Side-chain substitutions in a nanobody directed at a CSD domain-containing protein

The site on this CSD (cold-shock domain) protein posed a mixed chemical problem. Its β-strands displayed aromatic rings among lysines, arginines, aspartates and serines, so a binder had to cover a nonpolar surface while accommodating the charged and polar groups around it. The binder was a 124-residue nanobody (VHH). All structures and effects on binding were computed, and none was measured.

Target sequence: MEEINALIGPSLGKSPTKQPKAKRKPGVVISFDANKGYGFIKGHGRSIFFHINECDEMDTVNIPVGERVSYEVGKDSSGKRCAVNVKSEAKR

Starting nanobody: EVQLVESGGGLVQPGGSLRLSCAASGFIFEDHQVIGWVRRAPGKGEELVARIHIYFGTTSYADSVKGRFTISADISKNTAYLQMNSLRVEDTAVYYCARADDFRATRISDFAYWGQGTLVTVSS

This is the structural model for those sequences.
Amino acid sequence: MEEINALIGPSLGKSPTKQPKAKRKPGVVISFDANKGYGFIKGHGRSIFFHINECDEMDTVNIPVGERVSYEVGKDSSGKRCAVNVKSEAKR
Amino acid sequence: EVQLVESGGGLVQPGGSLRLSCAASGFIFEDHQVIGWVRRAPGKGEELVARIHIYFGTTSYADSVKGRFTISADISKNTAYLQMNSLRVEDTAVYYCARADDFRATRISDFAYWGQGTLVTVSS
């Protein structure tokens, strides 16, 4: 299977209890594979994986390297760290 | 400064084993990165013998070393390894550790950061 289980897991960060407010972080897309629909974001800390299924209000057909984004840190179904609620910050 | 420091090279007889290490300094291994081992032998060009994707953990190997060499990474030690088994005289080369910053890296030209190399000599 070419896709990693972490890419197809259930909803990230969801639980039956209320969640604390997520801290949004700025970052820049440093790599993206349009055929597979995932890539990596580099922000202030360590780089983080993202899948286009976690992108909101942005064009995901071909996300250019250098695209400025914001995101929240979450986990996939296998517990791996990933970006969620990813949005383009191209507007001023 | 970003540095990769190889160690573990030396003289070994055919059929023997050797484990190379590649310690990173000035950075930590990150999920988007690919680590590779490249070897250069006298009279031959460079050969990318092994790659490992840090996030995915997947590996690939040159046909010349498949089944004999294993690449791995220990993120907690910030170190990558090349386990070389069933060594042959033609494995004699300087081995370089290299880092690519794009998870799609598959060619030597995709690797931007290089170590100084460690010599492996396979001789009876």

Residues were numbered sequentially along each chain, not by an antibody scheme. In the starting model, the nanobody's CDR1 loop lay against target I30, F40, K42, R46 and S47. CDR2 covered target Y38, F40, F49 and K80, and CDR3 met target S31 to D33 and Y38 to F40. Each trial was made from, and compared with, the best design up to that point, called the parent. Substitutions were always in the binder.

Trial 1. D102→Y replaced a CDR3 aspartate that only grazed target S31. The substitution was predicted to diminish binding and was not kept. The tyrosine found no lasting partner. Binder D31 and R104 gained salt bridges to target R81 and D33, respectively, but binder F103 lost its packing against target F32 and G39, and R104 lost its hydrogen bond to the F32 backbone. The bulky ring may have unsettled its neighbours in the loop.

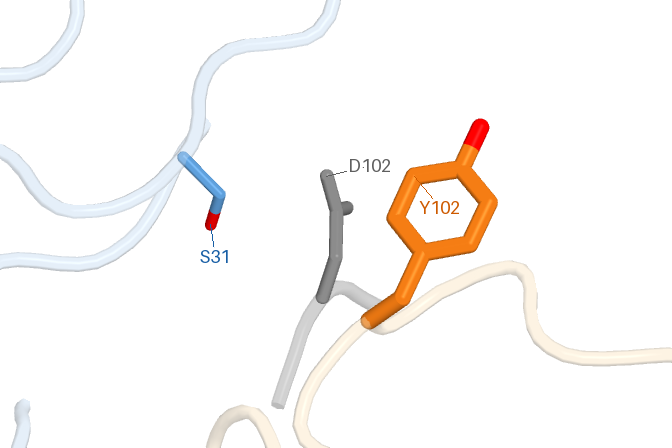
D102→Y beside target S31, with the old side chain in gray, the new one in orange and the target in blue. These views use one predicted model apiece and draw its polar contacts as dashes; only those that persist from model to model count as bonds in the text.

Trial 2. H53→E altered a CDR2 position that had no persistent contact with the target. Predicted binding was improved, and this variant became the parent. The glutamate made no stable contact either, although binder Y55 gained a hydrogen bond to the backbone of target R81. A negative charge plausibly suited this lysine- and arginine-rich site, even at a distance.

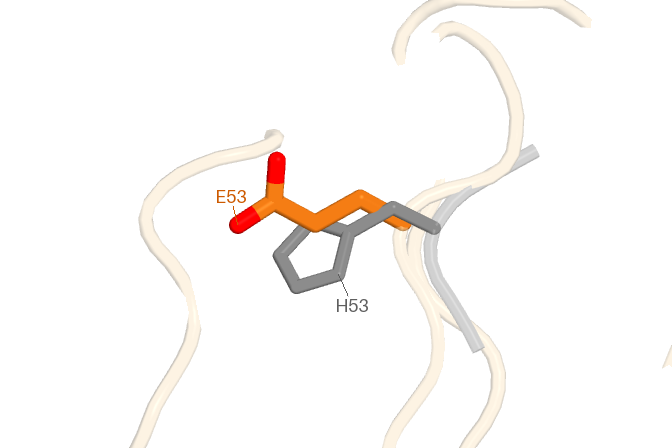
H53→E, with no target residue near enough to be drawn.

Trial 3. H32→D removed a CDR1 histidine that rested against target I30, F40 and S47 and hydrogen-bonded to S47. This was predicted to be severely damaging. The nanobody adopted a different pose, in which the aspartate formed a salt bridge with target K23. Histidine offers both a flat ring and hydrogen-bonding nitrogens, and a small carboxylate probably could not replace it against a partly nonpolar patch.

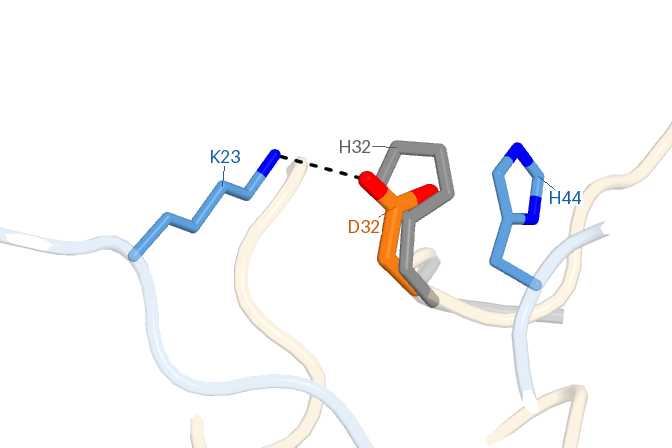
Overlay for H32→D, with target K23 and H44.

Trial 4. Y55→R was combined with F103→L. Binder Y55 had lain against target F40, F49 and K80, with hydrogen bonds to K80 and the R81 backbone, while binder F103 had covered target S31 to D33 and Y38 to F40. Predicted binding was greatly reduced. The variant could not be placed reliably on the target. Losing both rings likely removed much of the packing, but their separate contributions were unresolved.

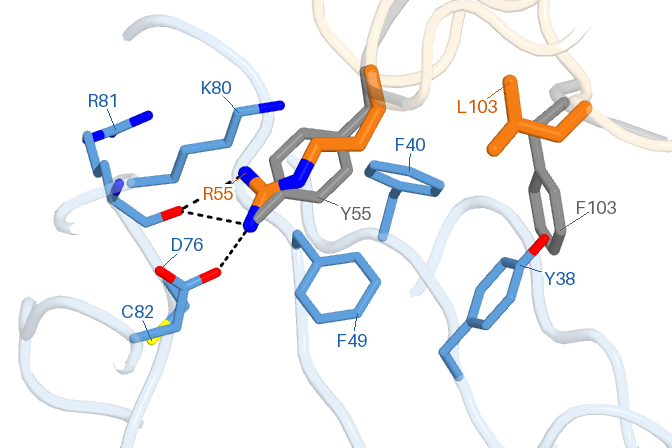
Y55→R and F103→L, with target residues including Y38, F40, F49 and K80.

Trial 5. F56→W enlarged a CDR2 ring that touched target Y38 and F49, and F103→I put a branched aliphatic side chain in place of the ring over target S31 to D33 and Y38 to F40. The pair was expected to hurt binding badly. No dependable binding mode emerged. The indole may have been too large, the isoleucine too poor a match for a flat ring, or both.

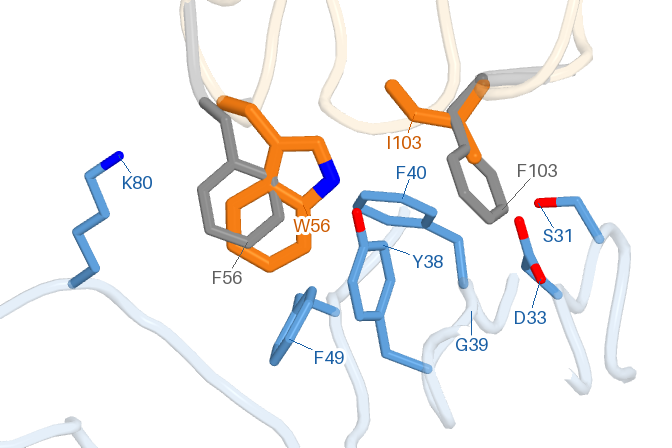
Overlay for F56→W and F103→I, with target residues including Y38, F40 and F49.

Trial 6. H32→N and R104→L replaced the histidine on target I30, F40 and S47 and an arginine lying against target F32 and D33. Together they were predicted to diminish binding sharply. The nanobody's position became uncertain. Asparagine can hydrogen-bond but has no ring, and leucine cannot complement the charge of target D33, so either loss could have contributed.

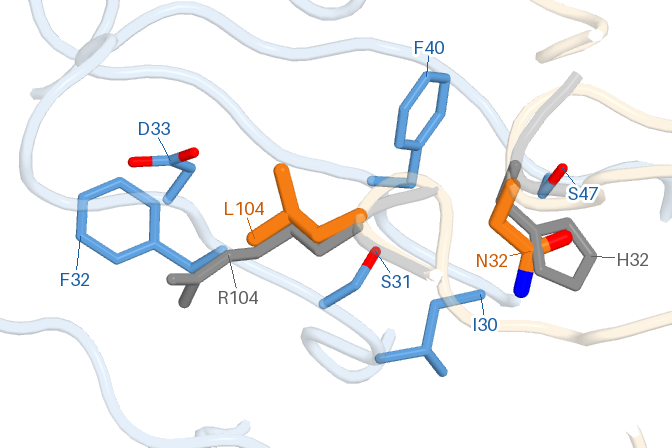
Overlay for H32→N and R104→L, with target residues including I30, D33, F40 and S47.

Trial 7. F29→Q and D31→S were made in CDR1, where the phenylalanine had brushed target R46 and the aspartate had leaned on target F40. The combination was predicted to be highly damaging. Yet the serine still touched F40, and the backbone of binder Q29 formed a hydrogen bond to target R46, so the contacts did not explain the result. Binder F29 may have supported the shape of its own loop.

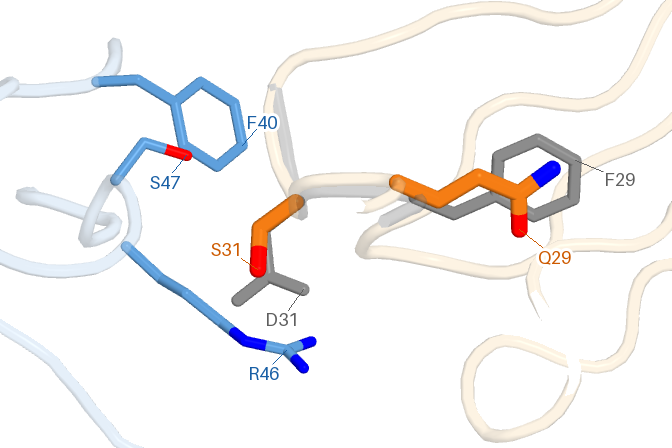
F29→Q and D31→S near target F40, R46 and S47.

Trial 8. Y55→I exchanged only the tyrosine that sat on target F40, F49 and K80 and hydrogen-bonded to K80 and R81. A large reduction in binding was predicted. The nanobody settled into another pose, with the isoleucine against target P26. This suggested that the tyrosine helped hold CDR2 on the target's aromatic patch, a role that a shorter, branched hydrophobe could not fill.

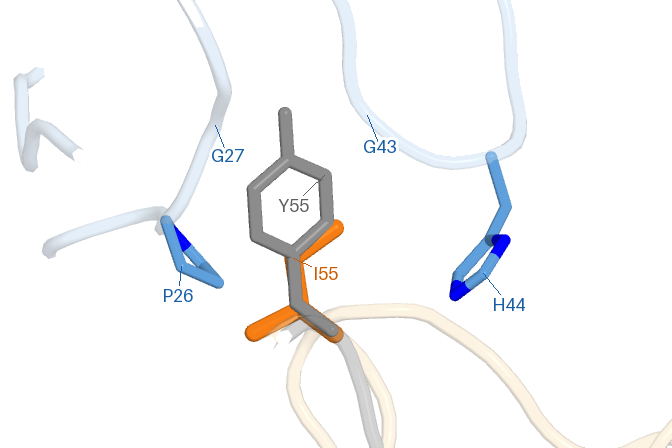
Overlay for Y55→I, with target P26, G27, G43 and H44.

Trial 9. D31→P and F56→M changed the aspartate on target F40 and the phenylalanine on target Y38 and F49. The pair was predicted to boost binding, and both joined E53 in the parent. The proline contacted target F40 and S47, and the methionine retained Y38 and F49. Binder E53 gained a salt bridge with target K36, binder Y55 traded its hydrogen bond to the target R81 backbone for one to D76, and binder E30 lost a hydrogen bond to target S47 while keeping that to its backbone. Proline may have stiffened CDR1 and offered a less polar surface, or flexible methionine may have let CDR2 settle. Neither was tested alone.

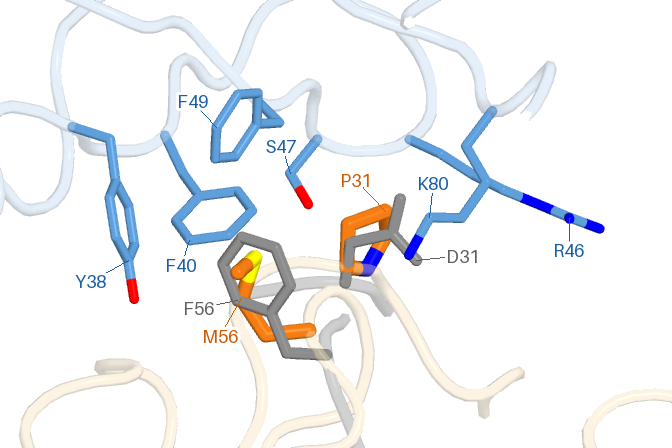
D31→P and F56→M, with target residues including Y38, F40, S47 and F49.

Trial 10. D102→R reversed a charge at the edge of target S31, and F103→Y added a hydroxyl to the ring spanning target S31 to D33 and Y38 to F40. Predicted binding was much reduced. The arginine had no consistent partner, and the tyrosine kept only target Y38 and F40. Binder E53 lost its salt bridge to target K36, and binder R104 its hydrogen bond to target F32. The hydroxyl may not have fitted, although trial 1 suggested that replacing D102 could itself disturb this loop.

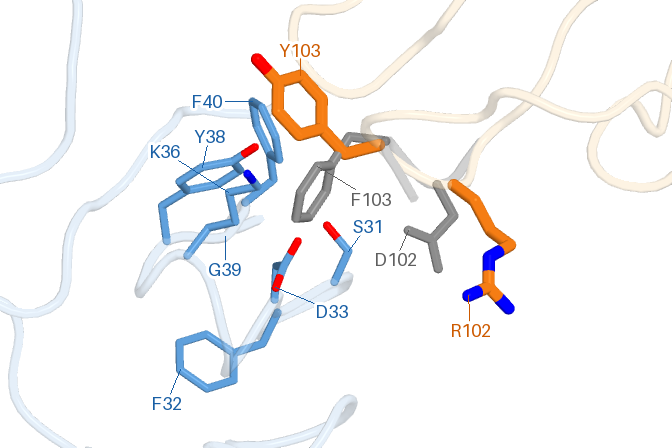
D102→R and F103→Y, with target residues including S31, K36, Y38 and F40.

Trial 11. I28→F and E30→I made CDR1 more hydrophobic. Binder I28 had lightly touched target R46, while binder E30 had lain against R46, formed a salt bridge with target K42 and hydrogen-bonded to the S47 backbone. These substitutions were expected to hurt binding severely. No well-defined complex was obtained. Isoleucine cannot make the glutamate's polar interactions, which was a likely cause, though crowding by the new phenylalanine was not excluded.

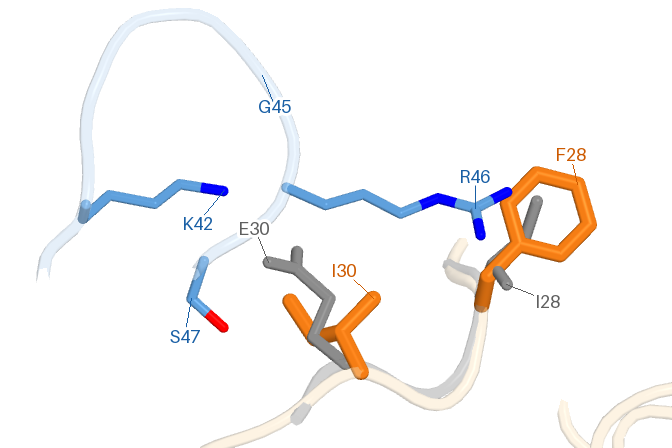
Overlay for I28→F and E30→I, with target K42, G45, R46 and S47.

Trial 12. Y55→E and F103→N put polar side chains in place of the tyrosine at target F40, F49, D76 and K80 and the phenylalanine over target S31 to D33 and Y38 to F40. The change was predicted to be very damaging. In a rearranged complex, the glutamate paired with target K42 and hydrogen-bonded to S47, while the asparagine touched target F40 and hydrogen-bonded to R46 and S47. These polar contacts apparently did not compensate for the lost aromatic packing.

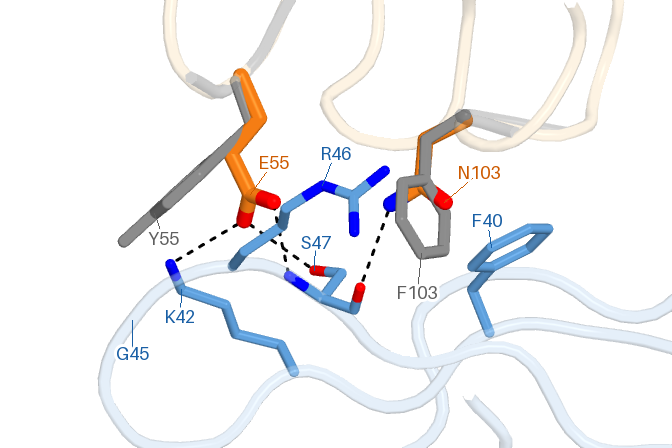
Overlay for Y55→E and F103→N, with target F40, K42, G45, R46 and S47.

Trial 13. T58→S in CDR2 and A112→D in CDR3 involved residues with no sustained target contact. They were predicted to be advantageous, and both were carried into the parent. Neither new side chain engaged the target, so the contacts offered no explanation. Long-range attraction to the basic target or a change in loop conformation was possible, but neither substitution could be credited individually.

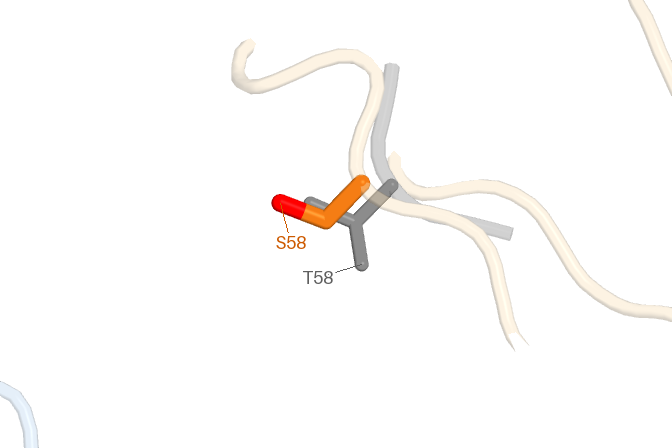
T58→S, with no target residue close enough to be shown.

Trial 14. F29→Q was paired with F103→N. Binder F29 had no regular target contact in this parent, whereas F103 still covered target S31 to D33 and Y38 to F40. Predicted binding fell steeply, and no convincing pose was found. Loss of the CDR3 ring was the most direct explanation, but F29→Q had also been part of the unfavorable pair in trial 7.

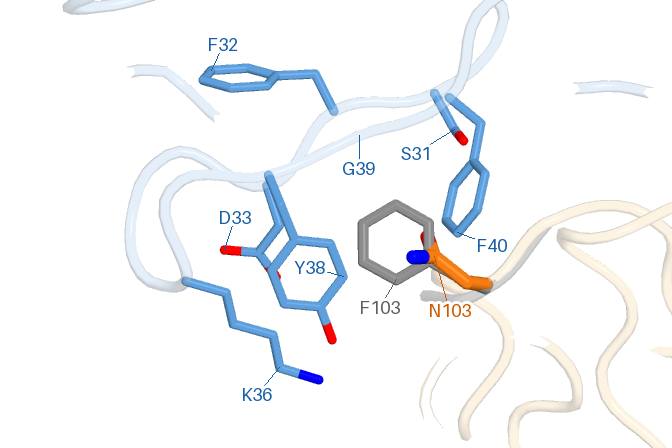
Overlay for F103→N, with target residues including S31, F32, D33, Y38 and F40.

Trial 15. Y55→F removed the hydroxyl from the tyrosine that hydrogen-bonded to target D76, and R104→A truncated the arginine that touched target D33 and bonded to the F32 backbone. This was predicted to diminish binding greatly. The nanobody's orientation was left unresolved. Because a ring remained at position 55, the result suggested that the hydroxyl, the arginine or both were important.

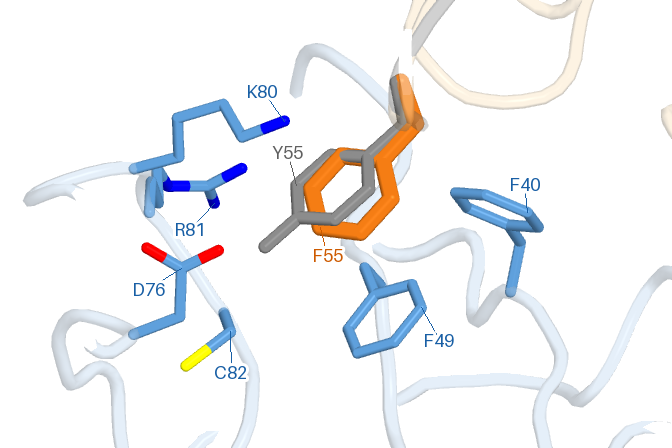
Overlay for Y55→F, with target residues including F40, F49, D76 and K80.

Trial 16. Y55→V and F103→Y changed the ring at target F40, F49, D76 and K80 and the ring across target S31 to D33 and Y38 to F40. The pair was expected to hurt binding considerably, and the parent was retained. The complex could not be modelled with confidence. Valine probably shared the shortcomings of isoleucine in trial 8, and tyrosine at position 103 may have added to the loss.

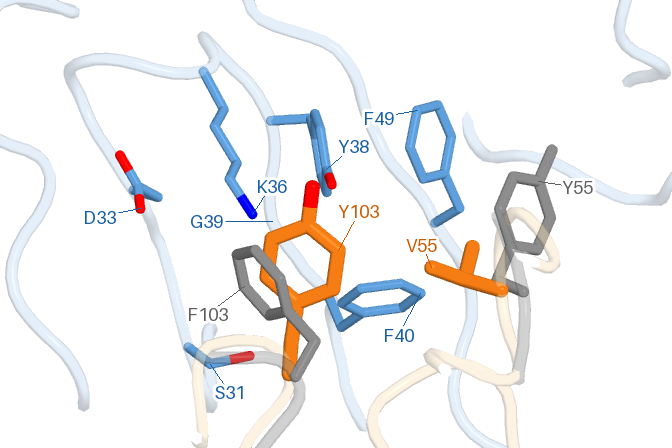
Overlay for Y55→V and F103→Y, with target residues including D33, Y38, F40 and F49.

The best design was that of trial 13, which carried D31→P, H53→E, F56→M, T58→S and A112→D. Its predicted binding was greatly improved over the starting nanobody, and its interface was modelled with confidence. In it, binder E53 both paired with target K36 and hydrogen-bonded to target Y38.

Final nanobody: EVQLVESGGGLVQPGGSLRLSCAASGFIFEPHQVIGWVRRAPGKGEELVARIEIYMGSTSYADSVKGRFTISADISKNTAYLQMNSLRVEDTAVYYCARADDFRATRISDFDYWGQGTLVTVSS

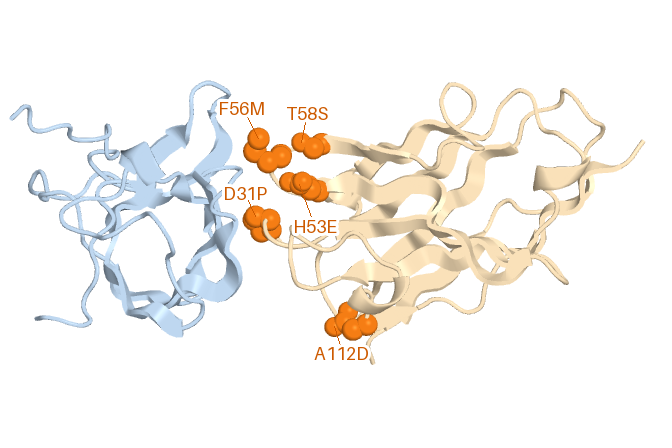
The final complex, with the target in pale blue, the binder in pale orange and the side chains that differ from the start as orange spheres.

Overall, the predictions favored a binder that covered target Y38, F40 and F49 with rings from all three loops: histidine at binder position 32, tyrosine at 55 and phenylalanine at 103. Single substitutions supported the first two. F103 was only changed alongside other residues, but every such variant was predicted to bind far less well. Beside these rings, nonpolar proline at 31 and methionine at 56 were favored as a pair.

Around this core, the favored designs matched the target's charges, with binder E30 at target K42, binder E53 at target K36 and binder R104 beside target D33. Gains came from positions flanking the core or outside direct contact, and some added acidic residues. The predictions argued against aspartate at 32, isoleucine at 55 and tyrosine at 102. With the weaker evidence of paired substitutions, they also argued against replacing binder F29, E30, F103 or R104, and against adding a hydroxyl to F103 or removing one from Y55.